The target was a LuxR family transcriptional regulator from Chitinophagaceae, possibly a single domain of it.

Target sequence: MQTTATNRIETSLSSLSPREVEILYWIAEGKGSKEIAATLHLSVHTVQKHTKNIYRKLDVHNKIEALNKTKWLIASLYRNRN

Starting antibody Fv, numbered sequentially along each chain (H: heavy, L: light; unprefixed residues are the target's): VH: EVQLVESGGGLVQPGGSLRLSCAASGFTSNNNVMNWVRQAPGKGLEWVANIFSPPSLTYYVDSVRGRFTISRDNAKNSLYLQMNSLRAEDTAVYYCARLQFYDDDDDDYEYIYWGQGTLVTVSS VL: DIQMTQSPSTLSASVGDRVTITCRASQSVSSSLAWYQQKPRKAPKLLIYKASSLESGVPSRFSGSGSGTEFTLTISSLQPDDFATYYCQQSEYVPWTFGGGTKVEIK

Every structure and binding outcome here was computed, and none was measured.

## Step 1: H:F52S

With H:F52S, the binder was predicted to grip the target worse. H:Phe52, in CDR-H2, had packed against Pro18, Val21 and Glu22 on a target helix, and the serine variant could not be placed with confidence. Serine was probably too small and polar to cover that patch. The parent sequence was kept.

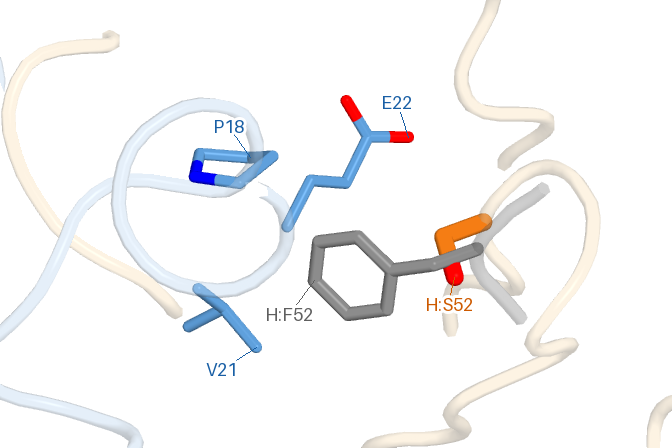
H:F52S beside Pro18, Val21 and Glu22, with the old side chain gray, the new one orange and target residues blue. Dashes in these pictures mark polar contacts in a single prediction; the discussion ignores those that don't recur across predictions.

## Step 2: H:S53Q + H:D103N + H:D105N

Once H:S53Q + H:D103N + H:D105N were present, the modelled hold loosened. H:Ser53 had only grazed Glu22, while the CDR-H3 aspartates had lightly touched the stretch from His41 to Ser43. Such faint contacts did not explain the decline, although removing negative charge may have mattered. No reliable pose emerged, and the changes were dropped.

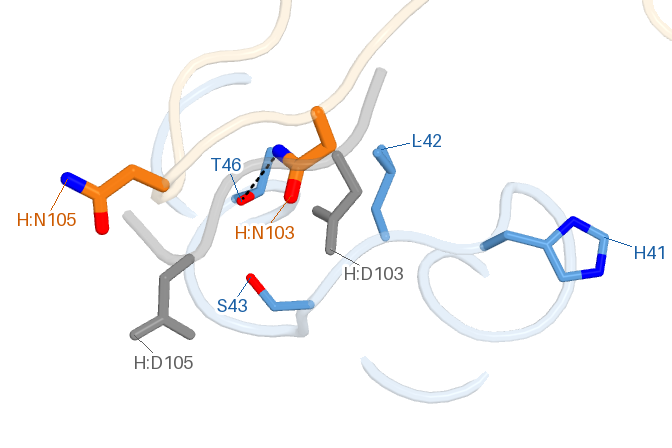
H:D103N and H:D105N with His41, Leu42, Ser43 and Thr46.

## Step 3: H:V33N + H:F52K + H:D107E

The H:V33N + H:F52K + H:D107E variant was expected to bind worse. Previously, H:Val33 had brushed Glu22, H:Phe52 had covered the Pro18 patch, and H:Asp107 had formed a salt bridge with Lys49. The variant's placement was uncertain. Losing the ring at H:52 was a plausible cause, given step 1, but the other changes could have contributed. None was retained.

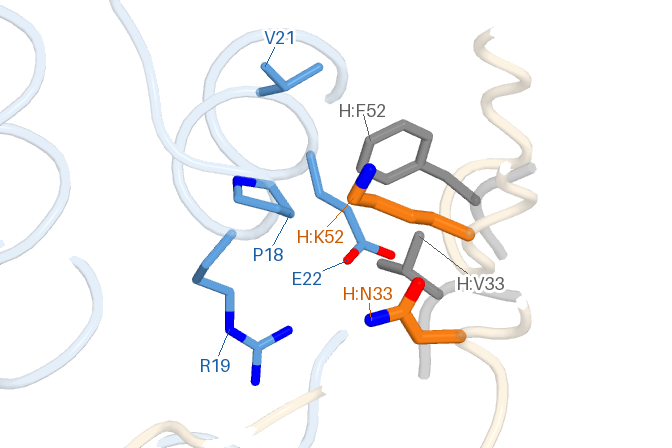
H:F52K and H:V33N with Pro18, Arg19, Val21 and Glu22, the variant laid onto the earlier pose.

## Step 4: H:F52Y + L:Y93R

With H:F52Y + L:Y93R, the predicted grip was about the same. H:Tyr52 kept the packing on Pro18, Val21 and Glu22, suggesting that either aromatic ring suited the site. In CDR-L3, L:Tyr93 had lain against Ser14, Ser15 and Leu16. The arginine gave up Leu16 but added a hydrogen bond to the Ser15 backbone, perhaps an even trade. The parent sequence stayed.

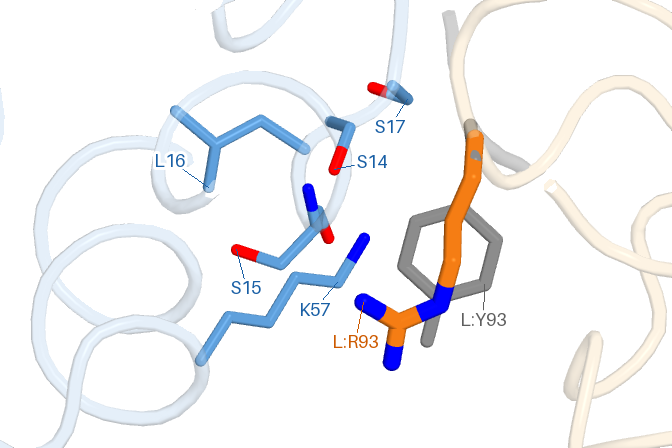
L:Y93R with Ser14, Ser15, Leu16, Ser17 and Lys57.

## Step 5: H:N31G + H:F101K + L:Y93W

Under H:N31G + H:F101K + L:Y93W, the computed hold weakened. H:Asn31 had hydrogen-bonded to Arg19 and the Leu40 backbone, H:Phe101 had packed on Arg19, and L:Tyr93 had rested along Ser14 to Leu16. Glycine lacks a side chain for those bonds, and lysine may have been repelled by Arg19. With no dependable pose, these remained inferences, and the set was discarded.

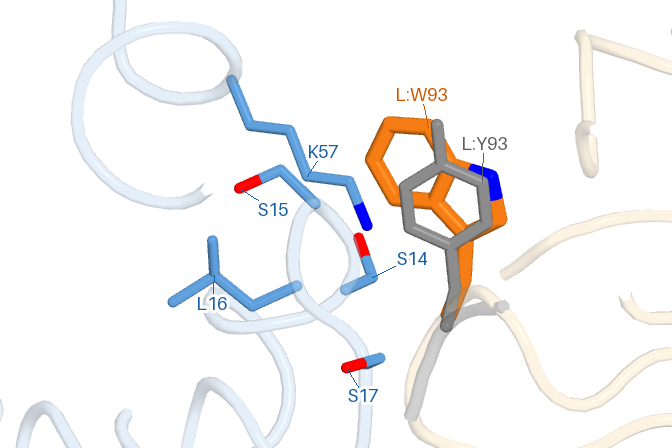
L:Y93W with Ser14 to Ser17 and Lys57, the variant overlaid on the earlier pose.

## Step 6: H:L57F + H:D106S + L:V94S

The H:L57F + H:D106S + L:V94S variant was predicted to bind less well. H:Leu57 had packed on Tyr25 and L:Val94 on Pro18, while H:Asp106 had just reached Thr46 and Lys49. Serine offers Pro18 less nonpolar surface, and phenylalanine may have fitted poorly beside Tyr25. The modelled complex was too uncertain to tell, and the parent sequence stood.

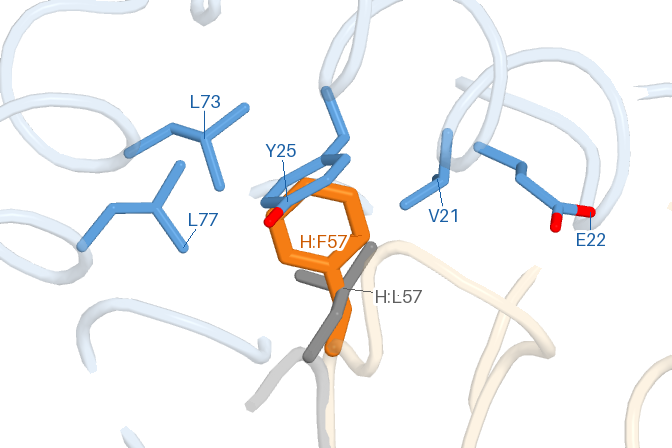
H:L57F with Val21, Glu22, Tyr25, Leu73 and Leu77, the variant overlaid on the earlier pose.

## Step 7: H:F52N + H:P54L + H:S56M

With H:F52N + H:P54L + H:S56M, the binder had a poorer predicted grip. These CDR-H2 changes removed the ring over Pro18, the proline packed against Tyr25 and Trp26, and a serine at the edge of Tyr25. No convincing pose was found. Ring loss again offered an explanation, though replacing proline could also have reshaped the loop. The changes were set aside.

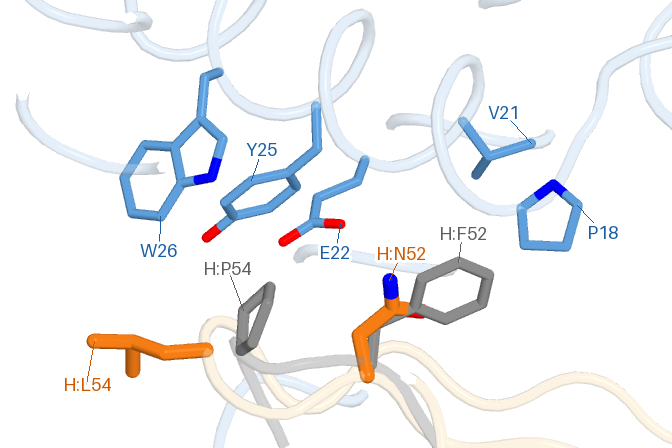
H:F52N and H:P54L with Pro18, Val21, Glu22, Tyr25 and Trp26.

## Step 8: H:S56T + H:Y59G + H:D108G

With H:S56T + H:Y59G + H:D108G in place, the modelled hold stayed roughly level. H:Thr56 skimmed Tyr25, as serine had, and also Leu77. H:Gly59 lost the tyrosine's packing on Glu10. H:Gly108 lost the aspartate's salt bridge with Arg19, its packing on Leu42, Thr46 and His50, and its hydrogen bond to His50. However, H:Asp103 now paired with Arg19, so the acidic loop may have compensated. The parent sequence was unchanged.

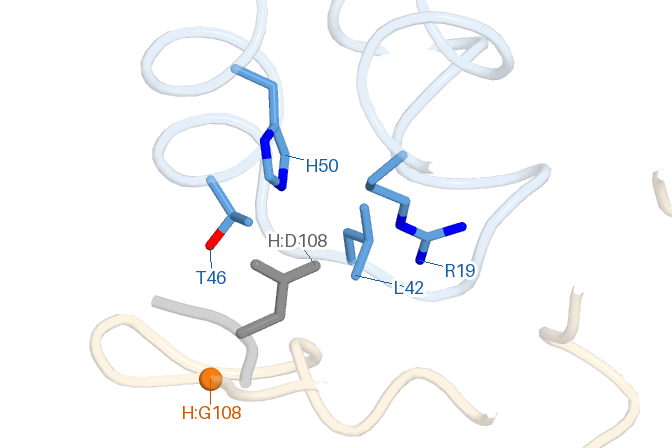
H:D108G with Arg19, Leu42, Thr46 and His50.

## Step 9: H:L57Y + H:F101L + H:D103A

The H:L57Y + H:F101L + H:D103A variant was expected to bind far worse. It replaced the leucine against Tyr25, the ring against Arg19 and an aspartate near His41 to Ser43, and had no trustworthy pose. Aromatic rings can stack on arginine, which leucine cannot do, and a bulkier H:57 may also have hurt. Neither effect was isolated, and the variant was dropped.

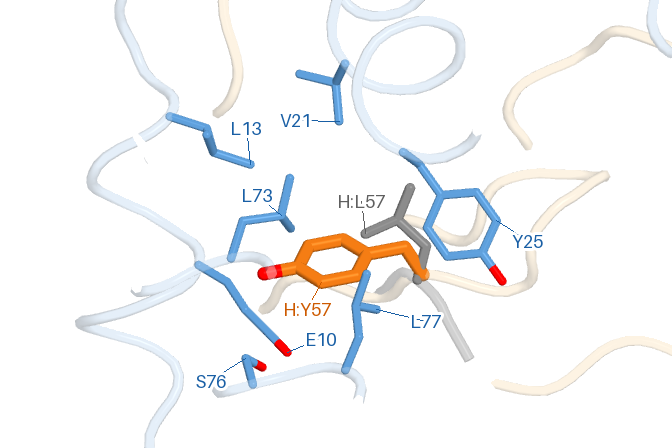
H:L57Y among Glu10, Leu13, Val21, Tyr25, Leu73, Ser76 and Leu77, the variant laid onto the earlier pose.

## Step 10: H:D108I

With H:D108I, the binder was predicted to grip better. Isoleucine gave up the salt bridge with Arg19 and the hydrogen bond to His50, and packed against Lys49 and His50 in a shifted pose. H:Asp103 took over the Arg19 salt bridge, and H:Leu57 reached Trp72. Meanwhile, H:Asn31 went from hydrogen bonding with Arg19 to packing on it, and H:Asp107 lost its salt bridge with Lys49. The added packing may have outweighed the polar losses. This became the parent sequence.

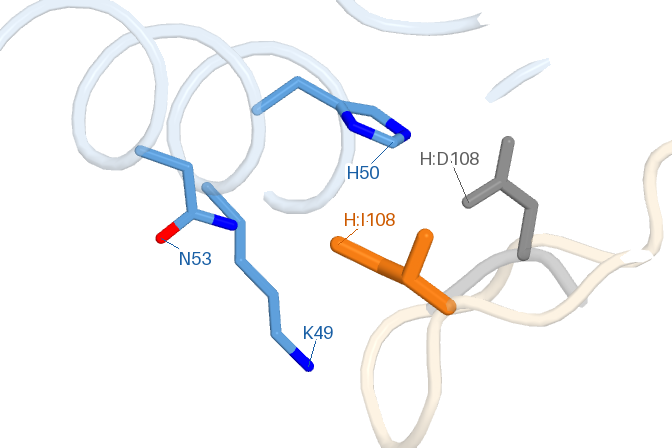
H:D108I with Lys49, His50 and Asn53, the old binder laid onto the new pose.

## Step 11: H:S56M + H:D107W

Once H:S56M + H:D107W were introduced, the computed hold loosened sharply. H:Ser56 had only grazed Tyr25, and H:Asp107 had only grazed Lys49. Both replacements were much larger, so crowding or lost charge was possible, but the old contacts explained little and the new pose was unreliable. The parent sequence was kept.

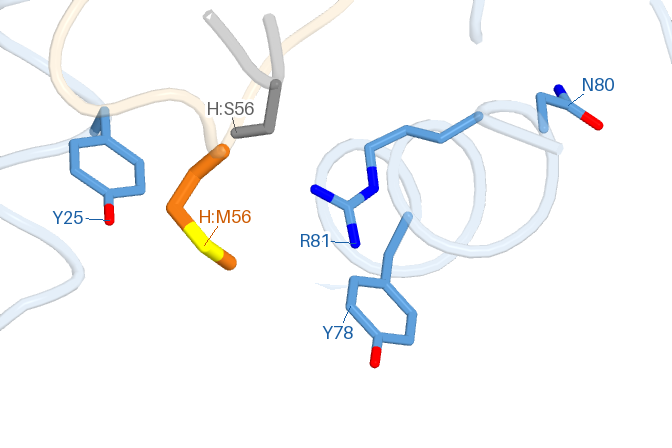
H:S56M with Tyr25, Tyr78, Asn80 and Arg81.

## Step 12: H:S56A + H:T58S + H:D104P

The H:S56A + H:T58S + H:D104P variant was predicted to bind far worse. H:Ser56 had brushed Tyr25, H:Thr58 had made no lasting contact, and H:Asp104 had formed a backbone hydrogen bond with Thr46. Proline restricts the backbone and has no amide hydrogen, so it may have disrupted CDR-H3. No confident placement was available to check this, and the changes were discarded.

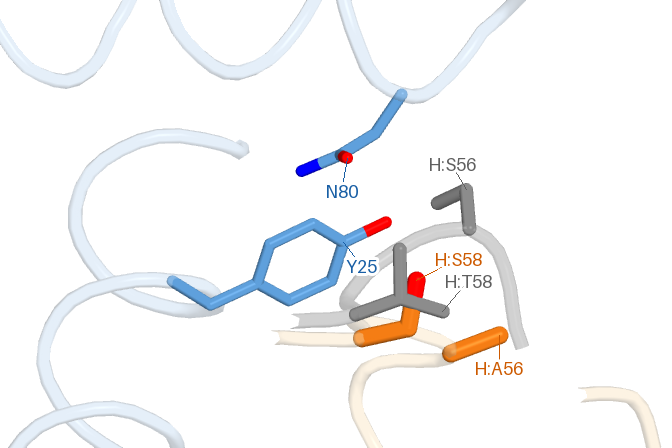
H:S56A and H:T58S with Tyr25 and Asn80, the variant overlaid on the earlier pose.

## Step 13: H:N32D + H:I108E + L:P95E

With H:N32D + H:I108E + L:P95E, the predicted grip was far better. In place of isoleucine's packing on Lys49 and His50, H:Glu108 formed a salt bridge with Arg19, hydrogen-bonded to His50 and packed on Arg19 and Leu42. Its extra length may have served these partners better than the original aspartate. H:32 remained without steady contact, while L:95 newly brushed Ile9.

Elsewhere, H:Asn31 traded packing on Arg19 for a hydrogen bond, and L:Val94 gained Val21. H:Asp103 released Arg19, and H:Phe101 lost its packing on Pro18. No single change could be credited, and all three entered the parent sequence.

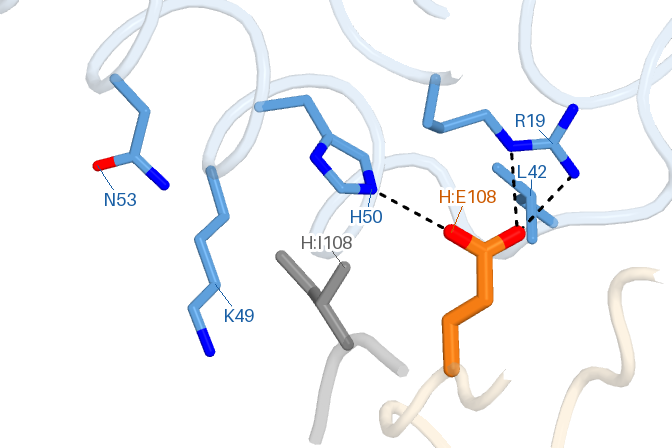
H:I108E with Arg19, Leu42, Lys49, His50 and Asn53.

## Step 14: H:V33F + H:F101Y

With H:V33F + H:F101Y present, the modelled hold tightened. H:Phe33, in CDR-H1, packed on Pro18, which valine had scarcely reached. H:Tyr101 kept a ring against Arg19 and added a hydrogen bond to its backbone. H:Asp107 regained the Lys49 salt bridge, and L:Val94 packed on Pro18 as H:Leu99 left it. Either change could have helped, and both were carried forward.

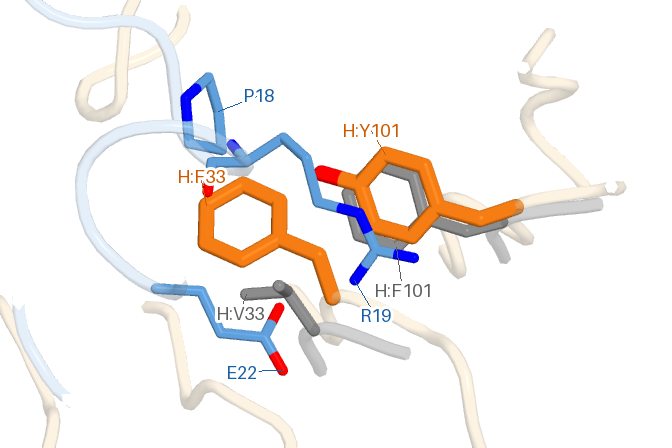
H:F101Y and H:V33F with Pro18, Arg19 and Glu22.

## Step 15: H:F33N

The H:F33N variant was expected to bind far worse. Asparagine made only glancing contact with Pro18, where phenylalanine had packed. This lone change suggested that a broad nonpolar face suited the proline much better than a small amide did. H:Phe33 was retained.

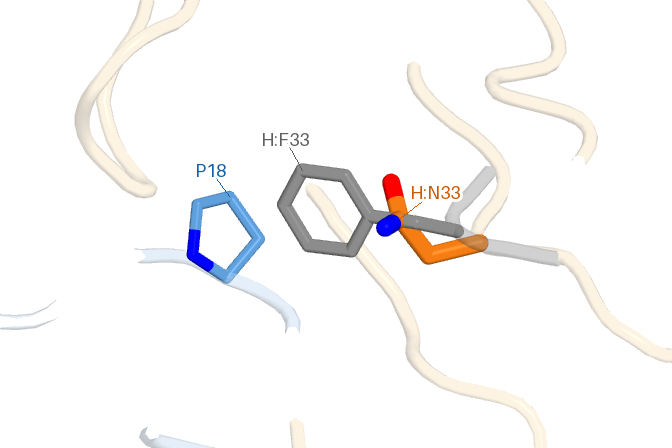
H:F33N with Pro18, the old binder laid onto the new pose.

## Final design and target preferences

The best design came from step 14 and carried H:N32D + H:V33F + H:F101Y + H:D108E + L:P95E. It had a confidently modelled interface and was predicted to bind far better than the start.

Final sequence: VH: EVQLVESGGGLVQPGGSLRLSCAASGFTSNNDFMNWVRQAPGKGLEWVANIFSPPSLTYYVDSVRGRFTISRDNAKNSLYLQMNSLRAEDTAVYYCARLQYYDDDDDEYEYIYWGQGTLVTVSS VL: DIQMTQSPSTLSASVGDRVTITCRASQSVSSSLAWYQQKPRKAPKLLIYKASSLESGVPSRFSGSGSGTEFTLTISSLQPDDFATYYCQQSEYVEWTFGGGTKVEIK

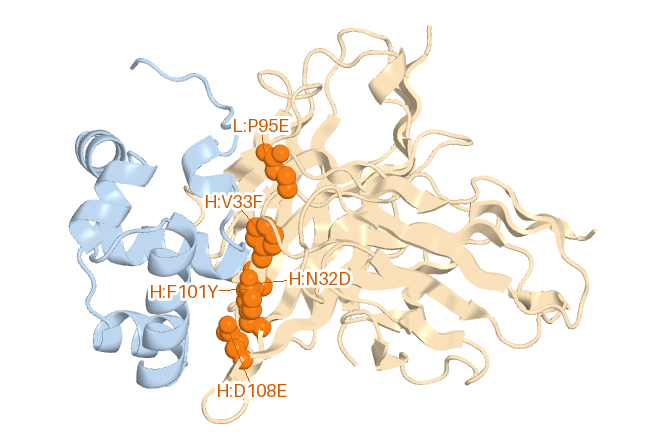
The final complex, with the target pale blue, the binder pale orange and side chains that differ from the start shown as orange spheres.

The predictions favored nonpolar cover over Pro18 and Val21: phenylalanine at H:33 and phenylalanine or tyrosine at H:52, supported by L:Val94. Nearby, H:Pro54 packed on Glu22, Tyr25 and Trp26, H:Leu57 packed on Tyr25 and Trp72, and the small H:Ser56 hydrogen-bonded to Tyr25.

Around Arg19, they favored a ring at H:101, hydrogen bonding from H:Asn31 and an acidic partner, finally H:Glu108. Position H:108 was adaptable, since H:Asp103 supplied the salt bridge when it held glycine or isoleucine. Other acidic residues paired with the target's remaining basic contacts: H:Asp107 with Lys49, L:Glu92 with Lys57 and the framework's H:Asp62 with Arg8.

The clearest predicted choices to avoid were small polar residues at H:33 and H:52, each tested alone. Aromatics at H:57, methionine at H:56, non-aromatics at H:101 and proline at H:104 also appeared only in variants predicted to bind worse, but always alongside other changes, so the case against them was less certain.